User: Which surface of the target does this minibinder cover? The target is a response regulatory domain-containing protein from Pseudomonadota.

Target: MTSASEAPVKPVILLVDDAPENLFLISSLLKDSYRVKAATGGTRALEILGNSPDVGLILLDVMMPVMDGYQVLQAIKDNPLTRDIPVIFLTALGEGSDTAHGLSLGAVDYLSKPVDAPMLLQRVSQHLRRQSSAA

Starting binder: SREELERRVLRYLRNPENPDELREAVRSLPDESLVRLAREHPEEAARFFERYASAEGGPHAEVFFAFAAAFRRAQ

This is the structural model for those sequences.
């Protein structure tokens, strides 16, 4: 049974990528269905997660300066408030065994850059649905 | 001039108080200027994104979509 106070609320996606083109492009693909929060690095991403309990999925670039995507994922999984948020890695071509490494650390999926719009939307929708409780 | 318009856009990304003046600048600049501004000032672009990615209309949304369209065309 749905709550009588429930409004059509777009799920919130946190996009973490140090390249502005990825921030603008990927967000523009998501905005019709989701609210998007953005961070240009791992430290900023963790700050946003600490202040935004409504984030339902994280798109996380692997290769970032200072704090890379694996370090961010580890911090997410070490925090009980964020460990259940699904994380999809964004990876460059040639990711071979790095994909297995990210999944072993607890990411739920990965997507290659450049990002394919139908694939992005399908994977985001899929992993958000698996996390929601049946009401 | 192009340089003046680019300075206006950068000022707006840092402090988005005057979106109407910016709309003209964004419409007048070529895609490569918008792309370059975002790449050269990534923290300002990210802060603008953080504040206005959920915007559904109005001048801030128009500026956001102009940057997004410029990046899309530049792929």
């Amino acid at each position: 049974m749905t709550s009588a106070s429930e409004a059509p609320v777009k799920p919130v996606i946190l996009l973490v990528d140090d390249a502005p083109e990825n921030l603008f492009l990927i967000s523009s693909l998501l905005k019709d269905s989701y609210r998007v929060k953005a961070a240009t690095g791992g430290t900023r991403a963790l700050e946003i997660l600490g202040n935004s309990p409504d984030v339902g999925l994280i798109l996380l670039d692997v290769m970032m300066p200072v704090m890379d995507g694996y370090q961010v994922l580890q911090a997410i999984k070490d925090n009980p408030l964020t460990r259940d948020i699904p994380v999809i890695f964004l990876t460059a071509l040639g990711e071979g065994s790095d994909t297995a490494h990210g999944l072993s650390l607890g990411a739920v999926d990965y997507l290659s850059k450049p990002v394919d719009a139908p694939m992005l939307l399908q994977r985001v929708s899929q992993h958000l649905r698996r996390q929601s409780s049946a009401a | 001039s192009r340089e003046e318009l680019e300075r206006r856009v950068l000022r707006y990304l840092r402090n988005p108080e005057n979106p109407d003046e910016l709309r003209e600048a964004v419409r007048s600049l070529p895609d490569e200027s918008l792309v370059r501004l975002a790449r050269e000032h990534p923290e300002e672009a990210a802060r603008f994104f953080e504040r206005y990615a959920s915007a559904e209309g109005g001048p801030h949304a128009e500026v956001f979509f102009a940057f997004a369209a410029a990046f899309r065309r530049a792929q």

Reply: It covers the target helix bearing Pro20, Glu21, Leu23, Phe24, Leu25 and Lys31, and extends over a neighbouring strand to Thr40 and Arg44. Binder helices 4 and 5 supply most of the contacts. All structures and shifts in binding described here are computed, with no experiment to confirm them. Each trial is compared with the parent, the best design so far.

User: What does R51E do?

Reply: Binder Arg51, in helix 4, has no lasting contact with the target. The variant outperforms in silico and becomes the parent. Glu51 has no partner either, but binder Glu50 gains hydrogen bonds to target Thr40, while binder Arg72 leaves target Leu25. The benefit is probably indirect.

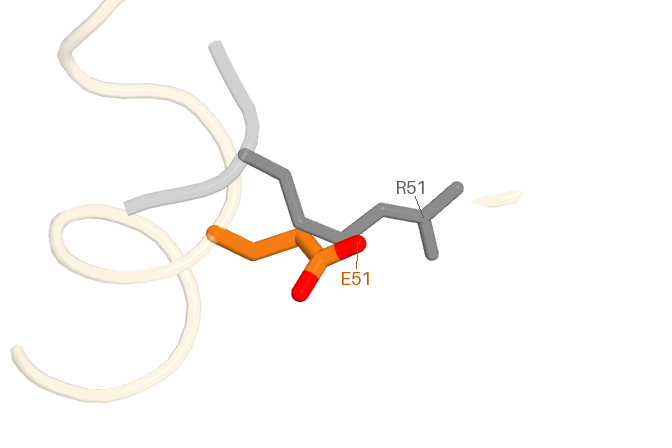
R51E is shown with the old side chain gray and the new one orange; target residues, otherwise blue, are too distant to appear. Each close-up shows one of several predicted models, with close polar atoms joined by dashes; a bond that most other predictions lack is treated as absent in the text.

User: What about E50D next door?

Reply: Binder Glu50 touches target Ala39, hydrogen-bonds to Thr40 and forms a salt bridge with Arg44. The modelled interaction gets weaker, so the parent stays. Asp50 keeps only a hydrogen bond to target Thr40, and the pose shifts. In this parent, the shorter acid apparently cannot reach the same partners.

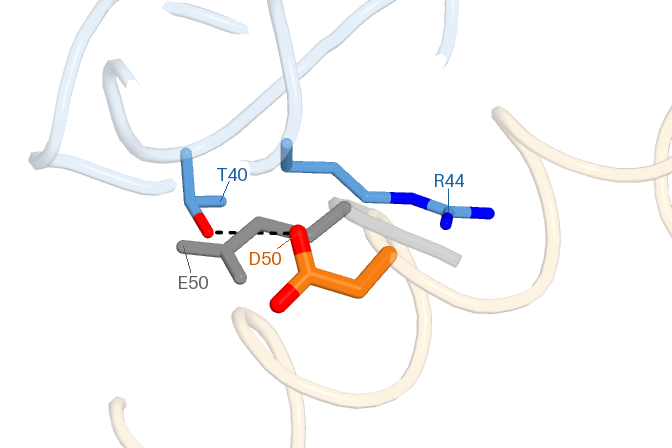
E50D is shown near target Thr40 and Arg44, with the old binder laid onto the new pose.

User: And A46R with Q75R?

Reply: Binder Ala46, in helix 4, rests against target Thr40, and the binder's terminal Gln75 against target Leu25. The pair underperforms badly in silico and is dropped. No reliable pose emerges. Arginine may be too bulky at position 46, but neither change is tested alone.

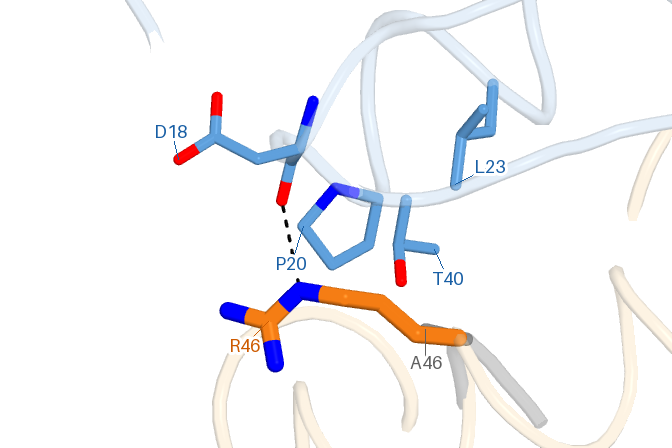
A46R is shown with target Asp18, Pro20, Leu23 and Thr40.

User: How does F49V fare?

Reply: Binder Phe49, in helix 4, lies against target Leu23, Phe24, Ser27 and Ala38. With valine the modelled interaction gets stronger, and the change is kept. Val49 touches just Leu23 and Phe24 of that patch, so a compact hydrophobic group may let the helix settle more comfortably.

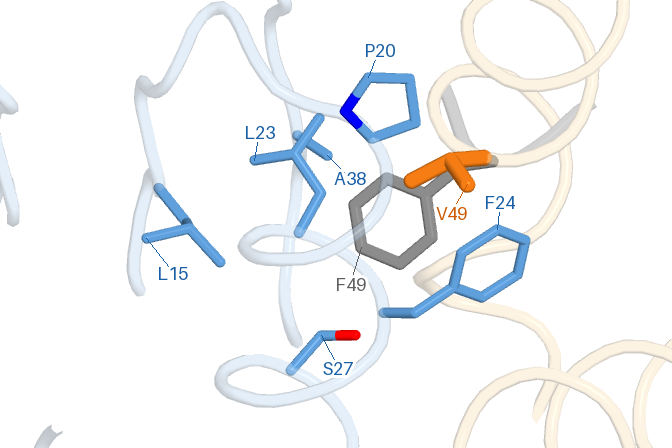
F49V is shown with target residues including Leu23, Phe24, Ser27 and Ala38.

User: What happens with A46E and F65L?

Reply: Binder Ala46 meets target Thr40, while binder Phe65, in helix 5, meets target Ser28 and Lys31. The modelled interaction gets much weaker, and neither change is carried forward. The binder cannot be placed with confidence. Another long, charged residue at position 46 is a plausible cause, though it is not isolated.

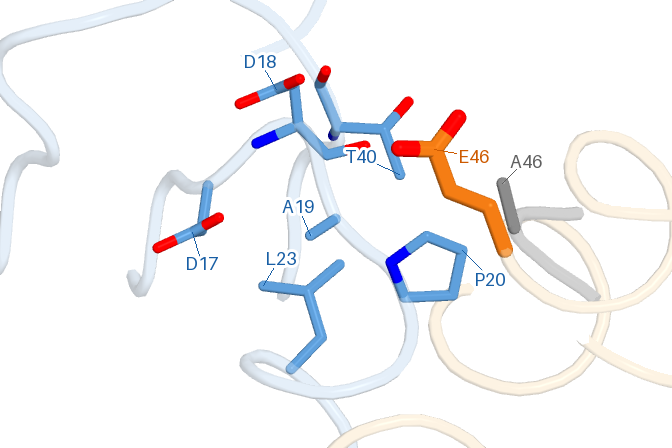
A46E is shown near target Asp18, Pro20, Leu23 and Thr40, with the variant laid onto the parent's pose.

User: And V49Y with E56I?

Reply: Binder Val49 contacts target Leu23 and Phe24, and the binder's loop residue Glu56 has no steady partner. This variant underperforms by a wide margin in silico and is discarded. Its pose is uncertain. Tyrosine may crowd the hydrophobic patch, although losing the loop's charge could also matter.

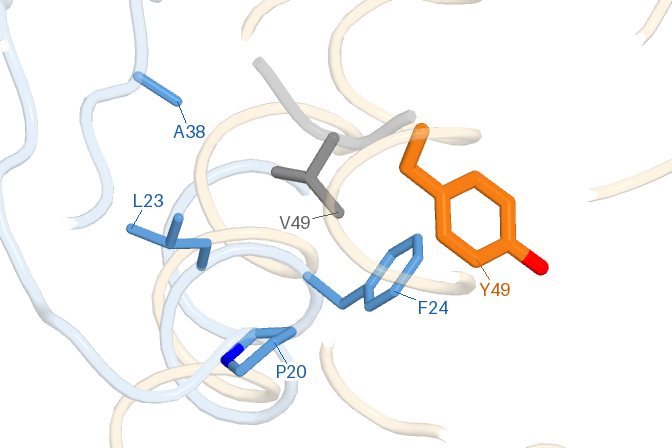
V49Y is shown near target Pro20, Leu23, Phe24 and Ala38, with the variant laid onto the parent's pose.

User: What does E50D do in the current parent?

Reply: Here binder Glu50 has only its salt bridge to target Arg44. The change outperforms in silico and joins the parent. Asp50 lies against target Lys37 and Ala38, hydrogen-bonding to the latter's backbone. Only F49V separates this parent from the one in the earlier E50D trial, so the smaller neighbour may let aspartate approach the strand.

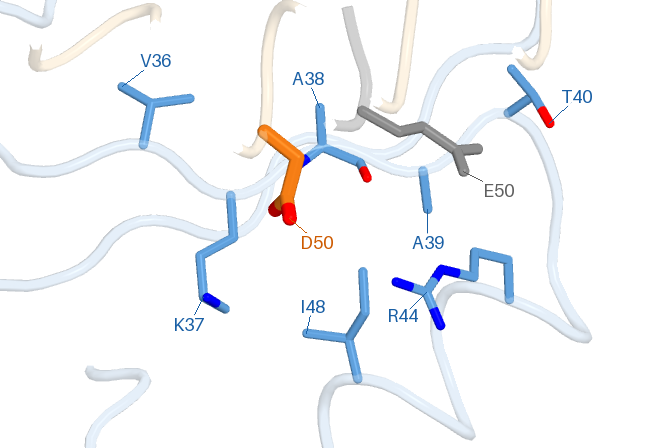
E50D is shown with target residues including Lys37, Ala38, Thr40 and Arg44.

User: How about A38R with P42A?

Reply: The binder's own Ala38, in helix 3, and Pro42, in helix 4, both touch target Pro20. A far weaker modelled interaction leaves the parent in place. There is no dependable pose to interpret, so crowding by arginine and loss of the proline contact both remain possible causes.

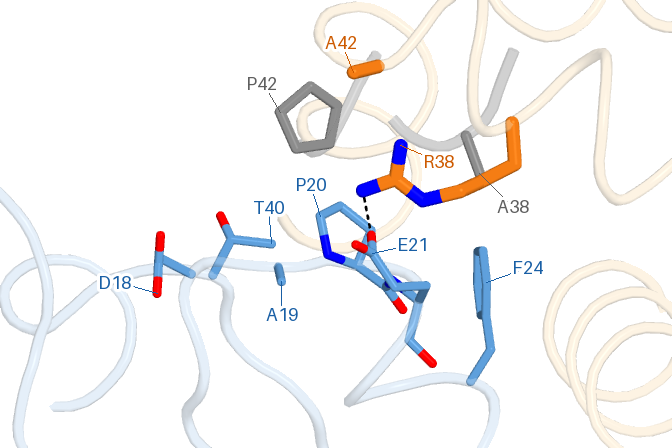
A38R and P42A are shown with target residues including Asp18, Pro20, Glu21 and Phe24.

User: What comes of F67Y?

Reply: Binder Phe67, in helix 5, leans on target Phe24. The result is about level in silico, so phenylalanine stays. Tyr67 keeps that contact, suggesting its hydroxyl adds little. Elsewhere, binder Asp50 loses its hydrogen bond to target Ala38, and binder Phe64 leaves target Lys31.

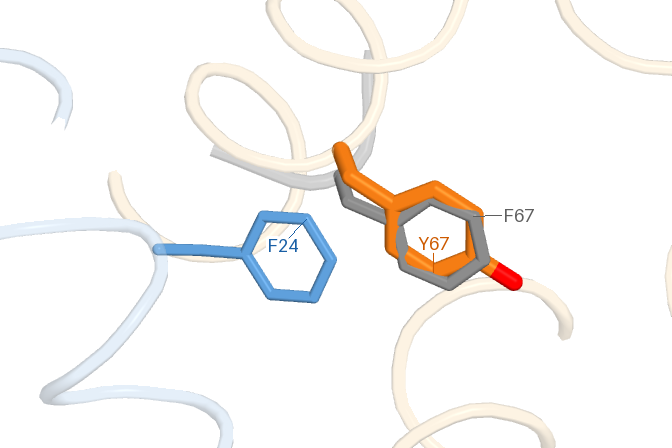
F67Y is shown beside target Phe24.

User: And A38V?

Reply: Binder Ala38 touches target Pro20. The modelled interaction is essentially unchanged, and valine is not adopted. Val38 also reaches target Glu21 and Phe24, but the pose shifts. Binder helix 4 gains contacts with target Thr40 and loses others, including Phe48 against target Phe24, so the effects may cancel.

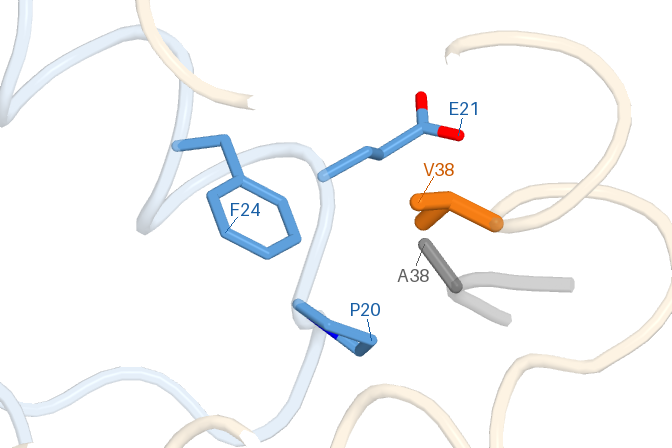
A38V is shown with target Pro20, Glu21 and Phe24.

User: What about P42E with F65L?

Reply: Binder Pro42 sits on target Pro20, and binder Phe65 on target Lys31. Together the changes make the modelled interaction stronger, and both are kept. Glu42 still meets target Pro20, while Leu65 only grazes target Lys31. Binder Glu43 gains a hydrogen bond to target Thr40, and binder Asp50 a salt bridge to target Lys37. These polar contacts may explain the gain, but neither change can be credited alone.

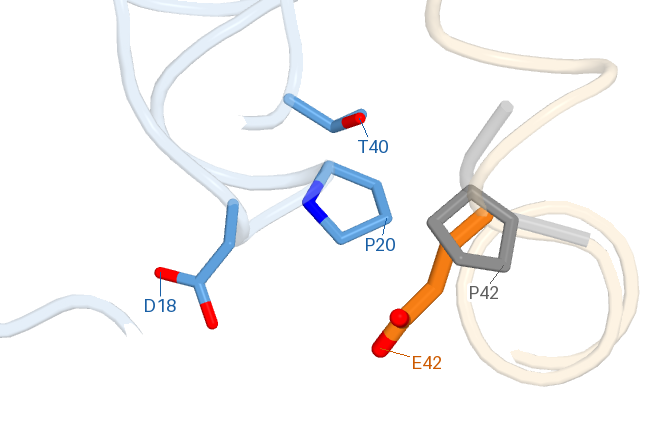
P42E is shown with target Asp18, Pro20 and Thr40.

User: How do A46G and F48I fare?

Reply: Binder Ala46 now only brushes target Leu23, Ala38 and Thr40, and binder Phe48, also in helix 4, contacts target Phe24. The pair outperforms in silico and becomes the parent. Gly46 and Ile48 keep the same partners. Binder Ala45 gains contact with target Pro20 and binder Ala53 a backbone hydrogen bond to target Lys31, while binder Glu43 leaves target Thr40. Less bulk at either position may help seat the helix.

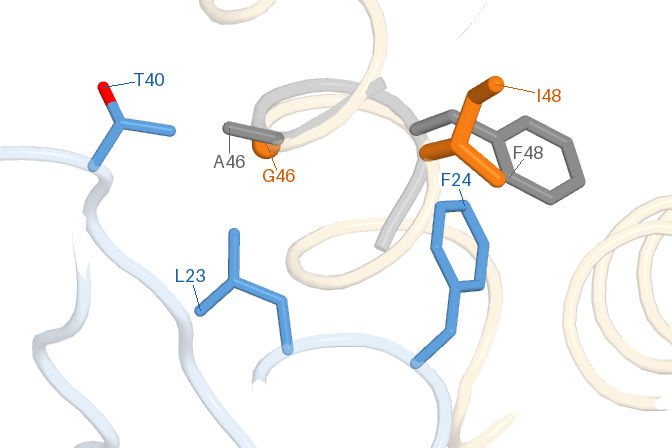
A46G and F48I are shown with target Leu23, Phe24 and Thr40.

User: What does A68L do?

Reply: Binder Ala68, in helix 5, touches target Phe24. Leucine performs about the same in silico, so alanine remains. Leu68 extends to target Leu25 and Ser28, but binder Phe64 loses target Ser27 and Ser28. The larger side chain seems to trade one set of contacts for another.

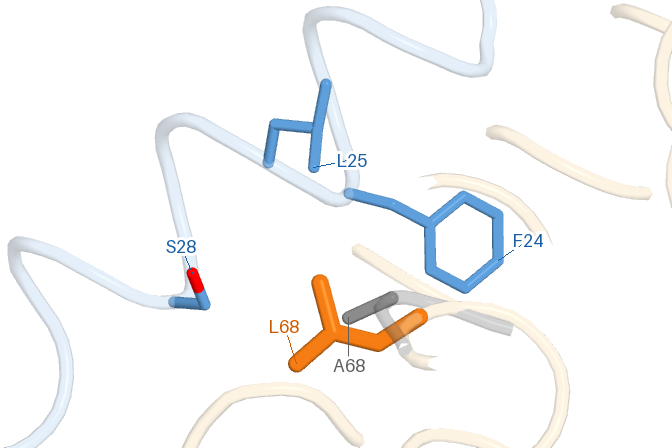
A68L is shown with target Phe24, Leu25 and Ser28.

User: And A68N?

Reply: This replaces the same alanine against target Phe24. The modelled interaction gets weaker, and the change is dropped. Asn68 hydrogen-bonds to target Ser28 but leaves Phe24, and binder Asp50 loses its salt bridge to target Lys37. The new bond probably does not repay those losses.

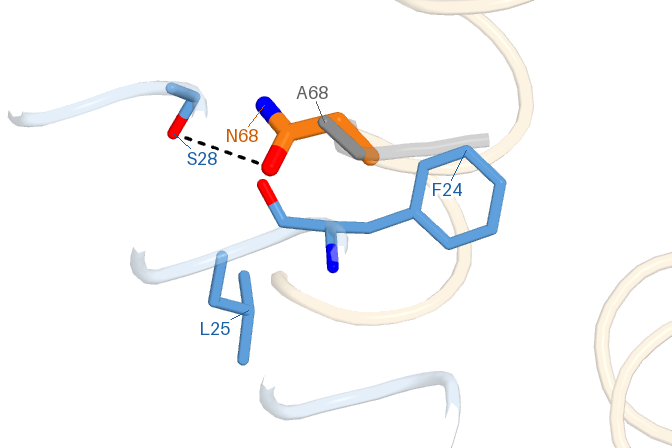
A68N is shown with target Phe24, Leu25 and Ser28.

User: What happens with E56P and F71V?

Reply: Binder Glu56 now forms a salt bridge with target Lys10, and binder Phe71, in helix 5, spans target Pro20, Glu21, Phe24 and Leu25. In silico the pair underperforms severely, so the parent stands. No trustworthy pose results. Losing the broad ring, removing the charge or stiffening the loop could each be responsible.

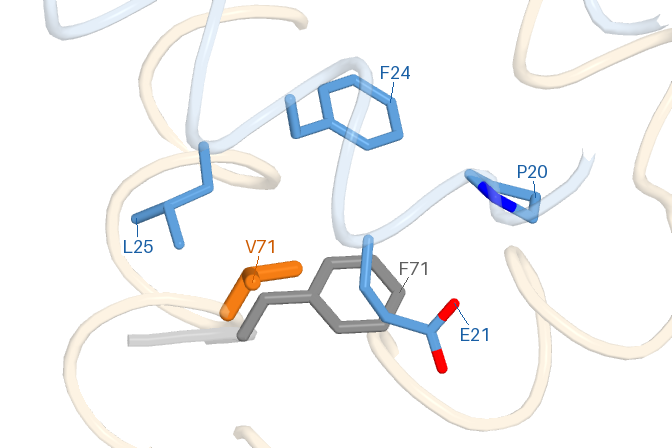
F71V is shown with target Pro20, Glu21, Phe24 and Leu25.

User: How about S54N?

Reply: Binder Ser54, in a loop, hydrogen-bonds to the backbone of target Val36. The modelled interaction holds roughly steady, and serine stays. Asn54 preserves the bond and also rests against target Arg35 and Val36, which suggests that either small polar residue serves.

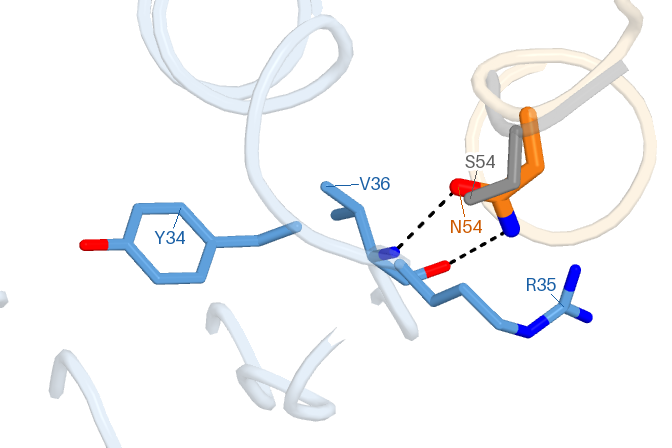
S54N is shown with target Tyr34, Arg35 and Val36.

User: Which design is best overall?

Reply: It is the one carrying P42E, A46G, F48I, F49V, E50D, R51E and F65L. It far outperforms the starting binder in silico, and its interface is predicted with confidence.

Final binder: SREELERRVLRYLRNPENPDELREAVRSLPDESLVRLAREHEEEAGRIVDEYASAEGGPHAEVFLAFAAAFRRAQ

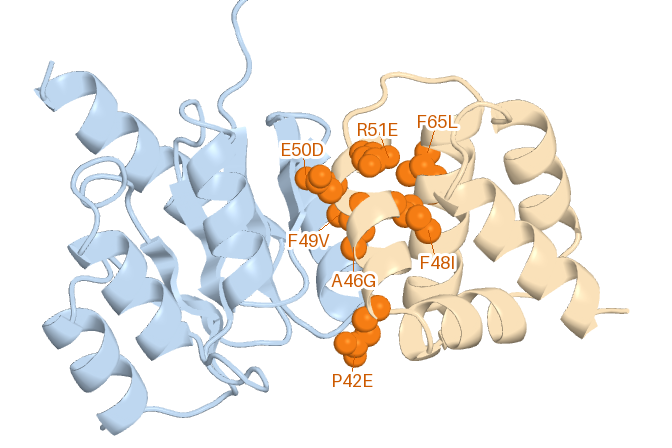
The final complex is shown with the target pale blue, the binder pale orange and the side chains that differ from the start as orange spheres.

User: What does this target want from a binder?

Reply: The predictions favor a hydrophobic cluster around target Phe24, made of compact binder residues Ile48, Val49 and Ala68 and the rings of Phe64, Phe67 and Phe71. Tyrosine is tolerated at binder position 67, as is leucine at 68.

At the rim they favor complementary charges and backbone hydrogen bonds. Binder Arg39, Asp50 and Glu56 pair with target Glu21, Lys37 and Lys10 respectively, though aspartate at 50 helps only once Val49 is present. A small polar residue at binder position 54 bonds to the backbone of target Val36.

The predictions argue for keeping binder position 46 tiny and avoiding polar asparagine at 68. They also caution against long charged residues at 46, arginine at 38, tyrosine at 49 and a shrunken side chain at 71, although each of those warnings rests on paired changes.